Interviewer: An arginine sits on a helix of our target, held between two antibody glutamates. The target is a carrier domain of the nonribosomal peptide synthetase SidC from Aspergillus fumigatus, and the binder is an antibody Fv.

The target sequence: SATETKIRDLTATFCGLDVVNVSKGTSFISLGIDSVTAIQFARKLRELQFEIVPSDIMRFPCVGALAEHVDERS

The starting design: VH: EVQLVQSGAEVKKPGSSVKVSCKASGYTFTNDFMHWVRQAPGQGLEWIGEIFLDSGKTNYNQKFKDRATLTVDKSTSTAYMELSSLRSEDTAVYYCARERVDIGTSTLEVIWGQGTLVTVSS VL: DIQMTQSPSSVSASVGDRVTITCKASQGIDVFLAWYQQKPGKSPKLLIYAGGRLASGVPSRFSDSGSGTDFTLTISSLQPEDFATYFCQQMYDKTLTFGGGTKVEIK

Modelled complex:
């Protein structure tokens, strides 16, 4: 989806990865996102106008799950 | 190494506006966030809002949304906070604070400016 | 907005004392809390963030505990440079809020 694409692109940029290495099922933890980095990741997601708190990144721990959560709330 | 240098103290009359600058010296990071926080005399800290230095997009504390404007000038590495319709209770030290996360080490860094005293008196 | 209630408002202590400061959030914030130190006439300095991580250069006598709503900052053996005001700050919500502060004074 468009939401998945935006989140995937941000994840790749945030983690310093080529977007081809970030699938919708790749866990954020496996990419190095933890409670500390989740703070800034959440702020970057809010910059894209997604209403996200840092704990959402842990609760919805991959691009697909997070995008689905965002879409259900909109 | 980033240092934040704020503009000097200001004395303002009620009803006027103030614009405080916060210049980053040294190396400018993309993906950084700048917060603005104030501290009234003898009181705690109050968050005014944040600006995303790359995009210029803002989030405001609802209390200040109608009176505060945060901007950034990337060419001079300077952030600005403007507060309009000043009242005596706006007397405070105003701080900028730059938040950055180092992904490789999972560390958070917050660097504060030295503060700008704004005094509102008749 | 998430309200942060800090106690005590002040504490008198001697060098070497163990000092504890509490911070309570009006709703669950998981581990997304920071502690700041502020000395008179100076800007705040980050001490601890996100579940007990020490900021660069902060000595190990500073620690915190808690998650959810109830958090504690501990200074295990107070040093002369630790006399300051301490603030908690939640990092969870889009609107950031601070506790009212705790002033640690020389007894």
């Amino acid at each position: 989806s468009a939401t998945e694409t935006k989140i995937r692109d941000l994840t790749a940029t945030f983690c310093g990865l080529d977007v081809v290495n970030v699938s919708k099922g790749t866990s954020f933890i496996s990419l190095g996102i933890d409670s500390v980095t989740a703070i800034q990741f959440a702020r970057k997601l809010r910059e894209l106008q997604f209403e996200i708190v840092p704990s959402d990144i842990m609760r919805f721990p991959c691009v697909g799950a997070l995008a689905e959560h965002v879409d259900e709330r909109s | 190494e980033v240092q934040l240098v704020q503009s000097g103290a200001e004395v303002k009359k009620p009803g006027s506006s103030v614009k405080v600058s916060c210049k980053a010296s040294g190396y400018t990071f993309t993906n950084d966030f700048m917060h603005w926080v104030r501290q009234a005399p003898g009181q705690g800290l109050e968050w005014i809002g944040e600006i995303f230095l790359d995009s210029g997009k803002t989030n405001y504390n609802q209390k200040f949304k109608d009176r505060a404007t945060l901007t950034v000038d990337k060419s001079t590495s300077t952030a600005y906070m403007e507060l309009s319709s000043l009242r005596s209770e706006d007397t405070a030290v105003y701080y900028c604070a730059r938040e950055r996360v180092d992904i490789g080490t999972s560390t958070l860094e917050v660097i504060w400016g030295q503060g700008t005293l704004v005094t509102v008196s008749s | 907005d998430i309200q942060m209630t800090q106690s005590p408002s002040s504490v008198s202590a001697s060098v070497g004392d163990r000092v504890t400061i509490t911070c309570k959030a009006s709703q669950g914030i998981d581990v997304f809390l920071a502690w700041y130190q502020q000395k008179p006439g100076k800007s705040p300095k980050l001490l601890i963030y996100a579940g007990g991580r020490l900021a660069s250069g902060v000595p190990s006598r500073f620690s915190d505990s808690g998650s959810g709503t109830d958090f504690t900052l501990t200074i295990s053996s107070l040093q002369p440079e630790d006399f300051a005001t301490y603030f908690c700050q939640q990092m969870y919500d889009k609107t950031l809020t601070f506790g009212g502060g705790t002033k640690v004074e020389i007894k």

Designer: That is target Arg43, salt-bridged to VH Glu50 and VH Glu99. Antibody residues carry VH or VL, all others belong to the target, and numbering is sequential along each chain. The structures and binding effects are model predictions, so experiments might disagree. Each round edits the template, meaning the best design so far.

Interviewer: What do VH H35N and VH S55K do to the strength of the complex?

Designer: Nothing notable is predicted, so the template stays. VH His35 only grazes Arg43, and asparagine makes no lasting contact. VH Ser55 hydrogen-bonds to Glu47, whereas lysine hardly reaches it, and VH Lys57 loses its bond to the Glu47 backbone. Those bonds appear dispensable here.

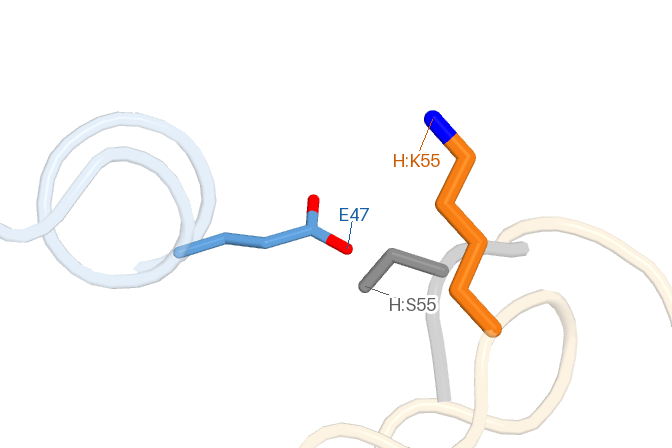
VH S55K beside target Glu47, with the old side chain gray, the new one orange and the target blue. Here and below, any dashes link polar atoms that lie close in one sampled model; the discussion ignores those that don't recur across predictions.

Interviewer: Are VL F32Y and VL M91L tolerated without loss of affinity?

Designer: Yes, and predicted affinity improves greatly, so both enter the template. VL Tyr32 covers Ser35, Ile39, Pro54 and Ser55 as phenylalanine does, and VL Leu91 replaces methionine against Ile39. Elsewhere, VH Glu99 gains a backbone hydrogen bond with Gln40, and VH Phe33 and VH Phe52 add packing, while other VH hydrogen bonds to Gln40 and Glu47 disappear. A better fit around Ile39 may reseat the antibody, but neither edit can take sole credit.

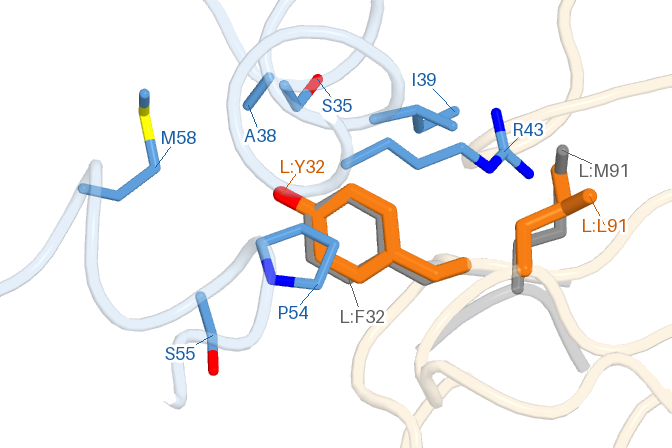
VL F32Y and VL M91L among target residues including Ser35, Ile39, Pro54 and Ser55.

Interviewer: True or false: VH F52R with VH G104R strengthens binding.

Designer: True, modelled binding improves, and both carry forward. In CDR-H2, VH Arg52 keeps the phenylalanine's packing against Lys44 and Glu47 and adds a salt bridge to Glu47, which may outweigh sitting near the positive Lys44. VH position 104 has no stable contact before or after, though neighbouring VH Ile103 now touches Cys15.

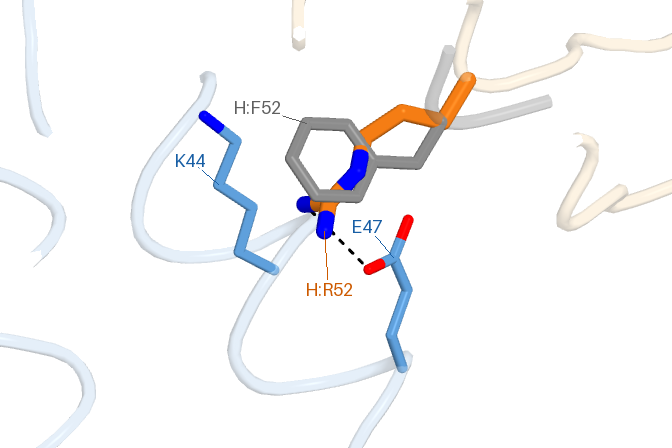
VH F52R beside target Lys44 and Glu47.

Interviewer: Does the variant with VH N31D and VL Y92F bind less well than the template?

Designer: No, it is predicted to bind about as well, and the template stands. VH Asn31 only brushes the target, while aspartate forms a salt bridge and a backbone hydrogen bond with Lys44. VL Phe92 still rests on Val53 but loses tyrosine's hydrogen bond to target Ser55. The gain and loss may cancel, or both may be small.

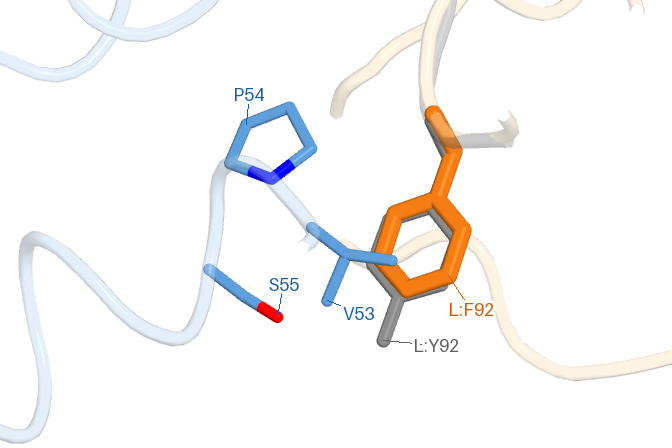
VL Y92F beside target Val53, Pro54 and Ser55.

Interviewer: What do VH F33I and VH E99W do to the complex?

Designer: They weaken it greatly in the prediction, and neither is kept. In the template, VH Phe33 lies across Gln40, Arg43 and Lys44, while VH Glu99 bonds to Gln40 and Arg43. The variant cannot be placed reliably, so its contacts are unknown. Removing a ring while crowding a polar site with tryptophan plausibly spoils the fit.

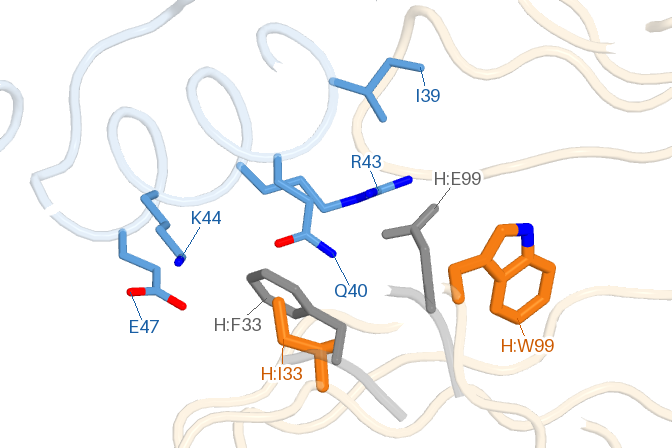
VH F33I and VH E99W laid onto the template's pose near target Gln40, Arg43 and Lys44.

Interviewer: Are VH N31T and VL L96Q tolerated without loss of affinity?

Designer: No, computed affinity falls, so both are dropped. VH Thr31 turns a glancing contact into hydrogen bonds with Lys44, and VL position 96 stays at the fringe of Arg43. These contacts don't explain the loss.

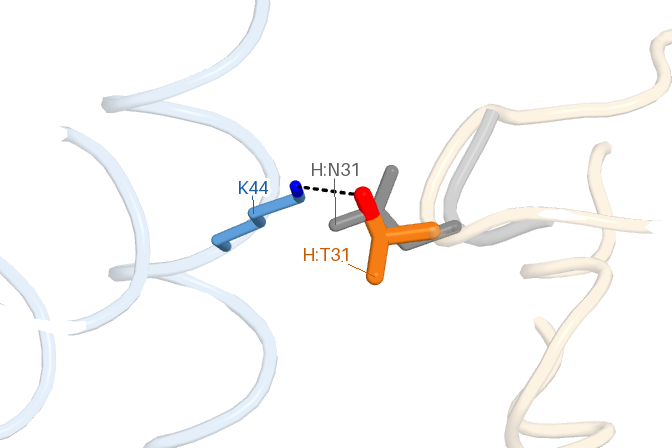
VH N31T beside target Lys44.

Interviewer: True or false: VH R52D, VH G56D and VH E109T together strengthen binding.

Designer: True, predicted binding improves, and this becomes the template. VH Asp52 reverses the arginine's arrangement, pairing with Lys44 while lying against the like-charged Glu47. VH Ser55 also regains its hydrogen bond to Glu47. With opposite charges side by side, the target offers a partner to either sign. VH positions 56 and 109 make no consistent contact before or after, but could contribute indirectly.

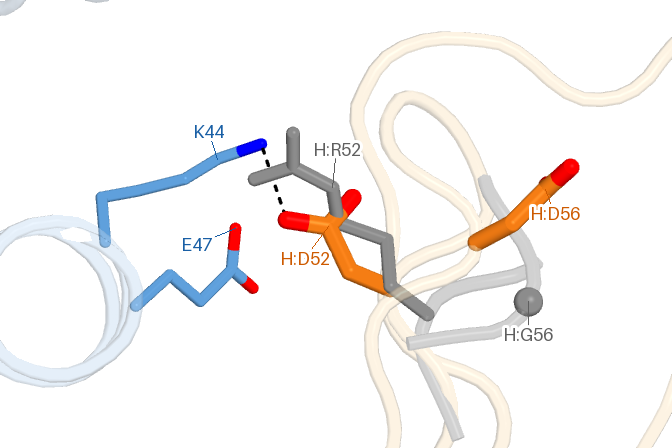
VH R52D and VH G56D with target Lys44 and Glu47.

Interviewer: Does the variant with VH K57R, VH E99L and VL Y32L bind less well than the template?

Designer: Yes, less well by prediction, so it is set aside. VH Arg57 leans on Glu47 just as lysine does. VH Leu99 keeps the backbone bond with Gln40 but loses the side-chain bond and the Arg43 salt bridge. VL Leu32 reaches Ile39 and Pro54 but no longer the target's Ser35 and Ser55. New backbone bonds from CDR-L3 to Arg43 apparently fail to compensate.

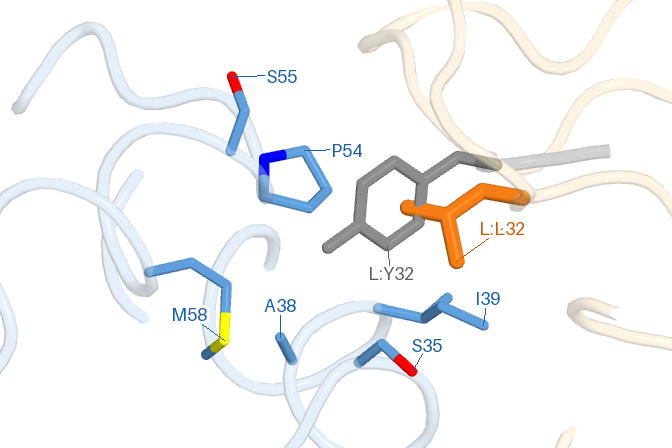
VL Y32L among target residues including Ser35, Ile39, Pro54 and Ser55.

Interviewer: What do VH D52Y and VL L91M do to the strength of the complex?

Designer: They are predicted to weaken it sharply, and the template holds. VH Tyr52 touches Glu47 but gives up the Lys44 salt bridge. VL Met91 still meets Ile39. Elsewhere VH Glu99 loses its hydrogen bonds with Gln40 and VH Ile103 leaves Gly32, although VL Arg53 gains a salt bridge to Asp34. The backbone bond between VH Glu99 and Gln40 arrives with VL Leu91 and leaves with it, suggesting that leucine helps seat the antibody, though neither round isolates it.

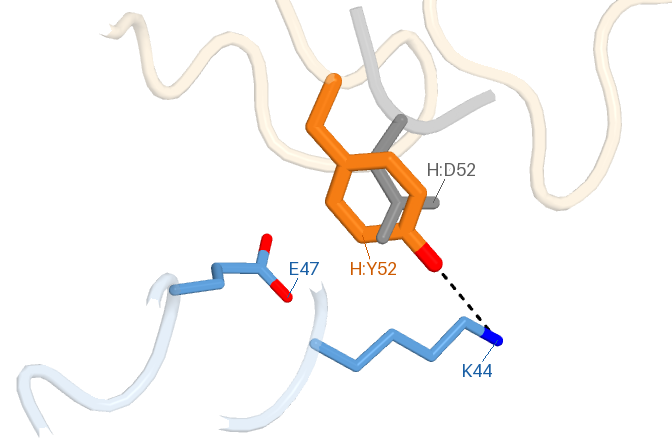
VH D52Y beside target Lys44 and Glu47.

Interviewer: Are VH S55H, VH E99S and VL Y49M tolerated without loss of affinity?

Designer: No, modelled affinity drops, and none carries forward. VH His55 loses serine's hydrogen bond to Glu47. VH Ser99 preserves the bonds with Gln40 but has no charge to offer Arg43. In the framework, VL Met49 takes over tyrosine's contact with Val36. The lost polar contacts are a plausible cause, though their shares are unclear.

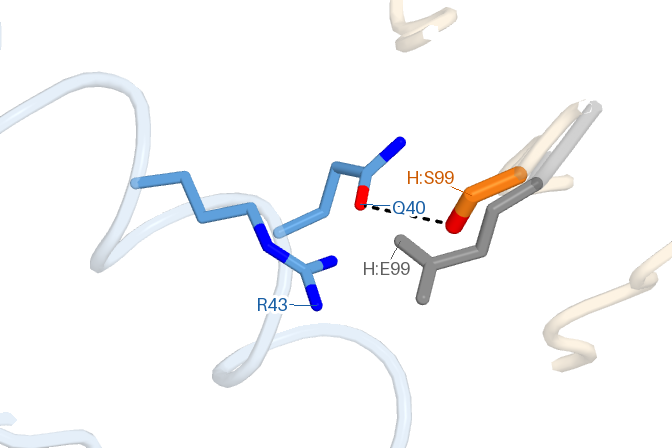
VH E99S beside target Gln40 and Arg43.

Interviewer: True or false: VH L108W with VL Y92H strengthens binding.

Designer: False; predicted binding gets weaker, and the template is unchanged. VH Leu108 skims Val36 and Ile39, whereas tryptophan presses against Ile39. VL His92 keeps the Val53 contact and the hydrogen bond to target Ser55, and adds packing there and on Pro54, but loses a backbone bond with Arg46. That loss or the tryptophan's bulk might outweigh the extra contact.

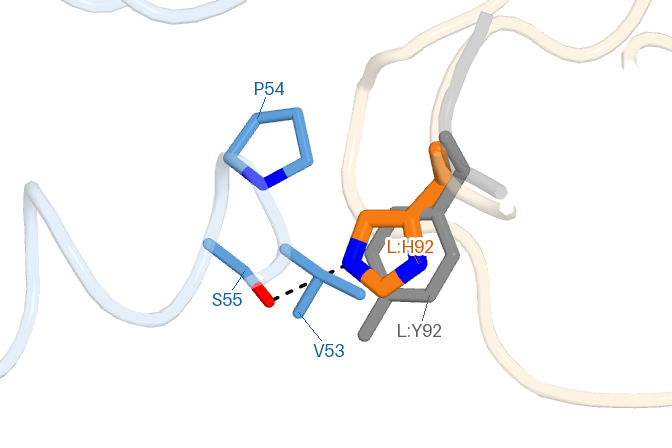
VL Y92H beside target Val53, Pro54 and Ser55.

Interviewer: Does the variant with VH I103L and VL Y32R bind less well than the template?

Designer: Yes, far less well by prediction, and it is discarded. In the template, VH Ile103 nestles against Phe14, Gly32 and Thr37, and VL Tyr32 covers the patch around Ile39 and Pro54. No trustworthy arrangement emerges for the variant. Arginine may suit that uncharged patch poorly, and leucine's different branching could also matter.

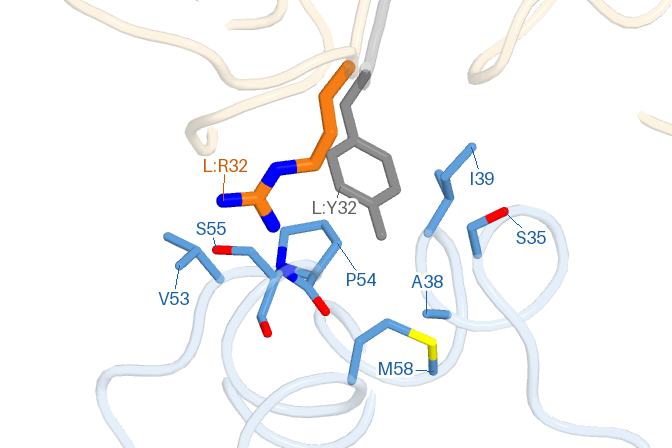
VL Y32R laid onto the template's pose near target Ser35, Ile39, Pro54 and Ser55.

Interviewer: What do VH E99H and VH V101S do to the complex?

Designer: Its computed strength hardly moves, so the template stays. VH His99 retains only the backbone bond with Gln40, and VH Ser101 keeps valine's contact with Gln40 but not Thr37. VL Lys94 also leaves Arg46. The contacts don't explain why this costs so little, but the Arg43 salt bridge from VH position 99 is evidently not always required.

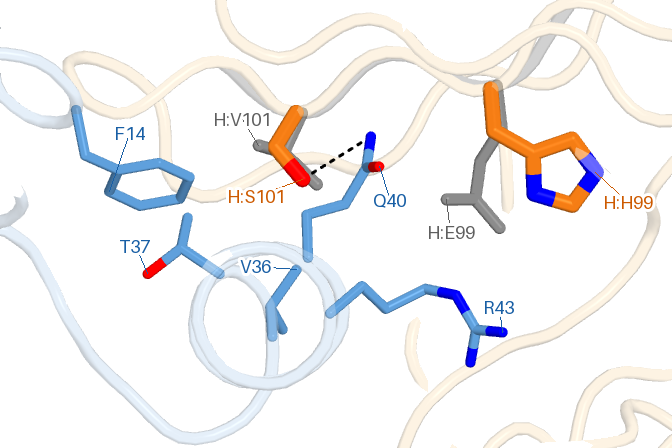
VH V101S and VH E99H near target Thr37, Gln40 and Arg43.

Interviewer: Are VH E99R and VL D93K tolerated without loss of affinity?

Designer: No, a large loss is predicted, and neither is kept. In the template, VH Glu99 pairs with Arg43 and VL Asp93 lies at the edge of Arg46. Making both positive probably repels those arginines, though the variant's placement is too uncertain to show it.

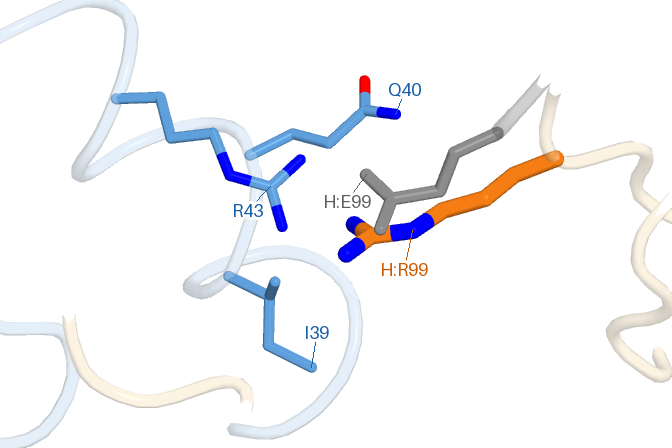
VH E99R laid onto the template's pose near target Ile39, Gln40 and Arg43.

Interviewer: True or false: VH F33W with VH E99L strengthens binding.

Designer: False; binding is expected to weaken, so the template remains. VH Trp33 spans Gln40, Arg43 and Lys44 like phenylalanine, and VH Val101 gains contact with Val36. VH Leu99 again forfeits the Arg43 salt bridge and the side-chain bond to Gln40. Both rounds with this leucine fare worse, hinting that the site prefers a polar residue, though it is never tested alone.

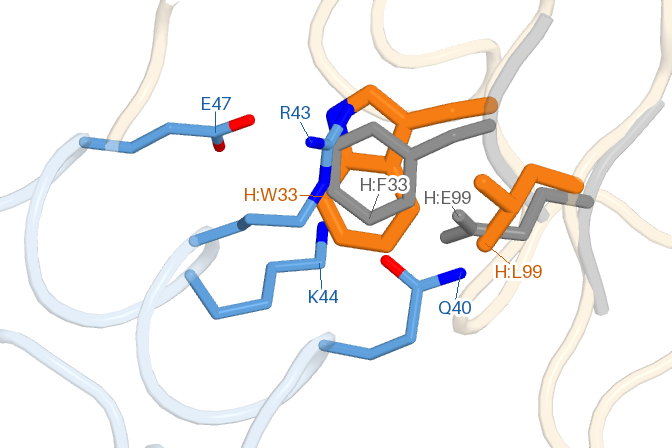
VH F33W and VH E99L near target Gln40, Arg43, Lys44 and Glu47.

Interviewer: Which design ranks highest overall?

Designer: The template from round seven, predicted to bind far better than the start, with a confidently modelled interface. Relative to the start, it carries VH F52D, VH G56D, VH G104R, VH E109T, VL F32Y and VL M91L.

Its sequence: VH: EVQLVQSGAEVKKPGSSVKVSCKASGYTFTNDFMHWVRQAPGQGLEWIGEIDLDSDKTNYNQKFKDRATLTVDKSTSTAYMELSSLRSEDTAVYYCARERVDIRTSTLTVIWGQGTLVTVSS VL: DIQMTQSPSSVSASVGDRVTITCKASQGIDVYLAWYQQKPGKSPKLLIYAGGRLASGVPSRFSDSGSGTDFTLTISSLQPEDFATYFCQQLYDKTLTFGGGTKVEIK

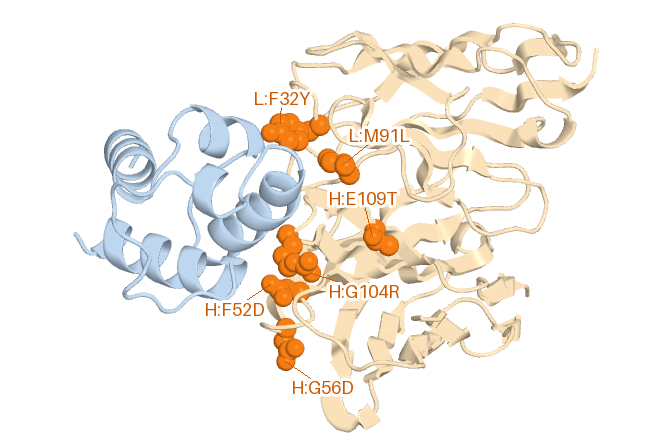
The whole final complex, with the target pale blue, the binder pale orange and side chains that differ from the start as orange spheres.

Interviewer: So what does this target want from a binder?

Designer: The predictions favor close packing over its uncharged surface: VL Tyr32 and VL Leu91 around Ile39, VL Tyr49 on Val36, VL Tyr92 at Val53, and VH Ile103 by Phe14. Along the polar stretch, they favor the ring of VH Phe33 across Gln40, Arg43 and Lys44, with VH Glu50 and VH Glu99 facing Arg43, although histidine at VH position 99 is tolerated in one combination. Beside Lys44 and Glu47, designs with a charged residue at VH position 52 rank above those with an aromatic one, and the best has aspartate.

They disfavor added positive charge facing Arg43 and Arg46, leucine, tryptophan or serine at VH position 99, leucine or arginine in place of the ring at VL position 32, and methionine at VL position 91. Every round combines edits, so each of these preferences is an inference from the combinations.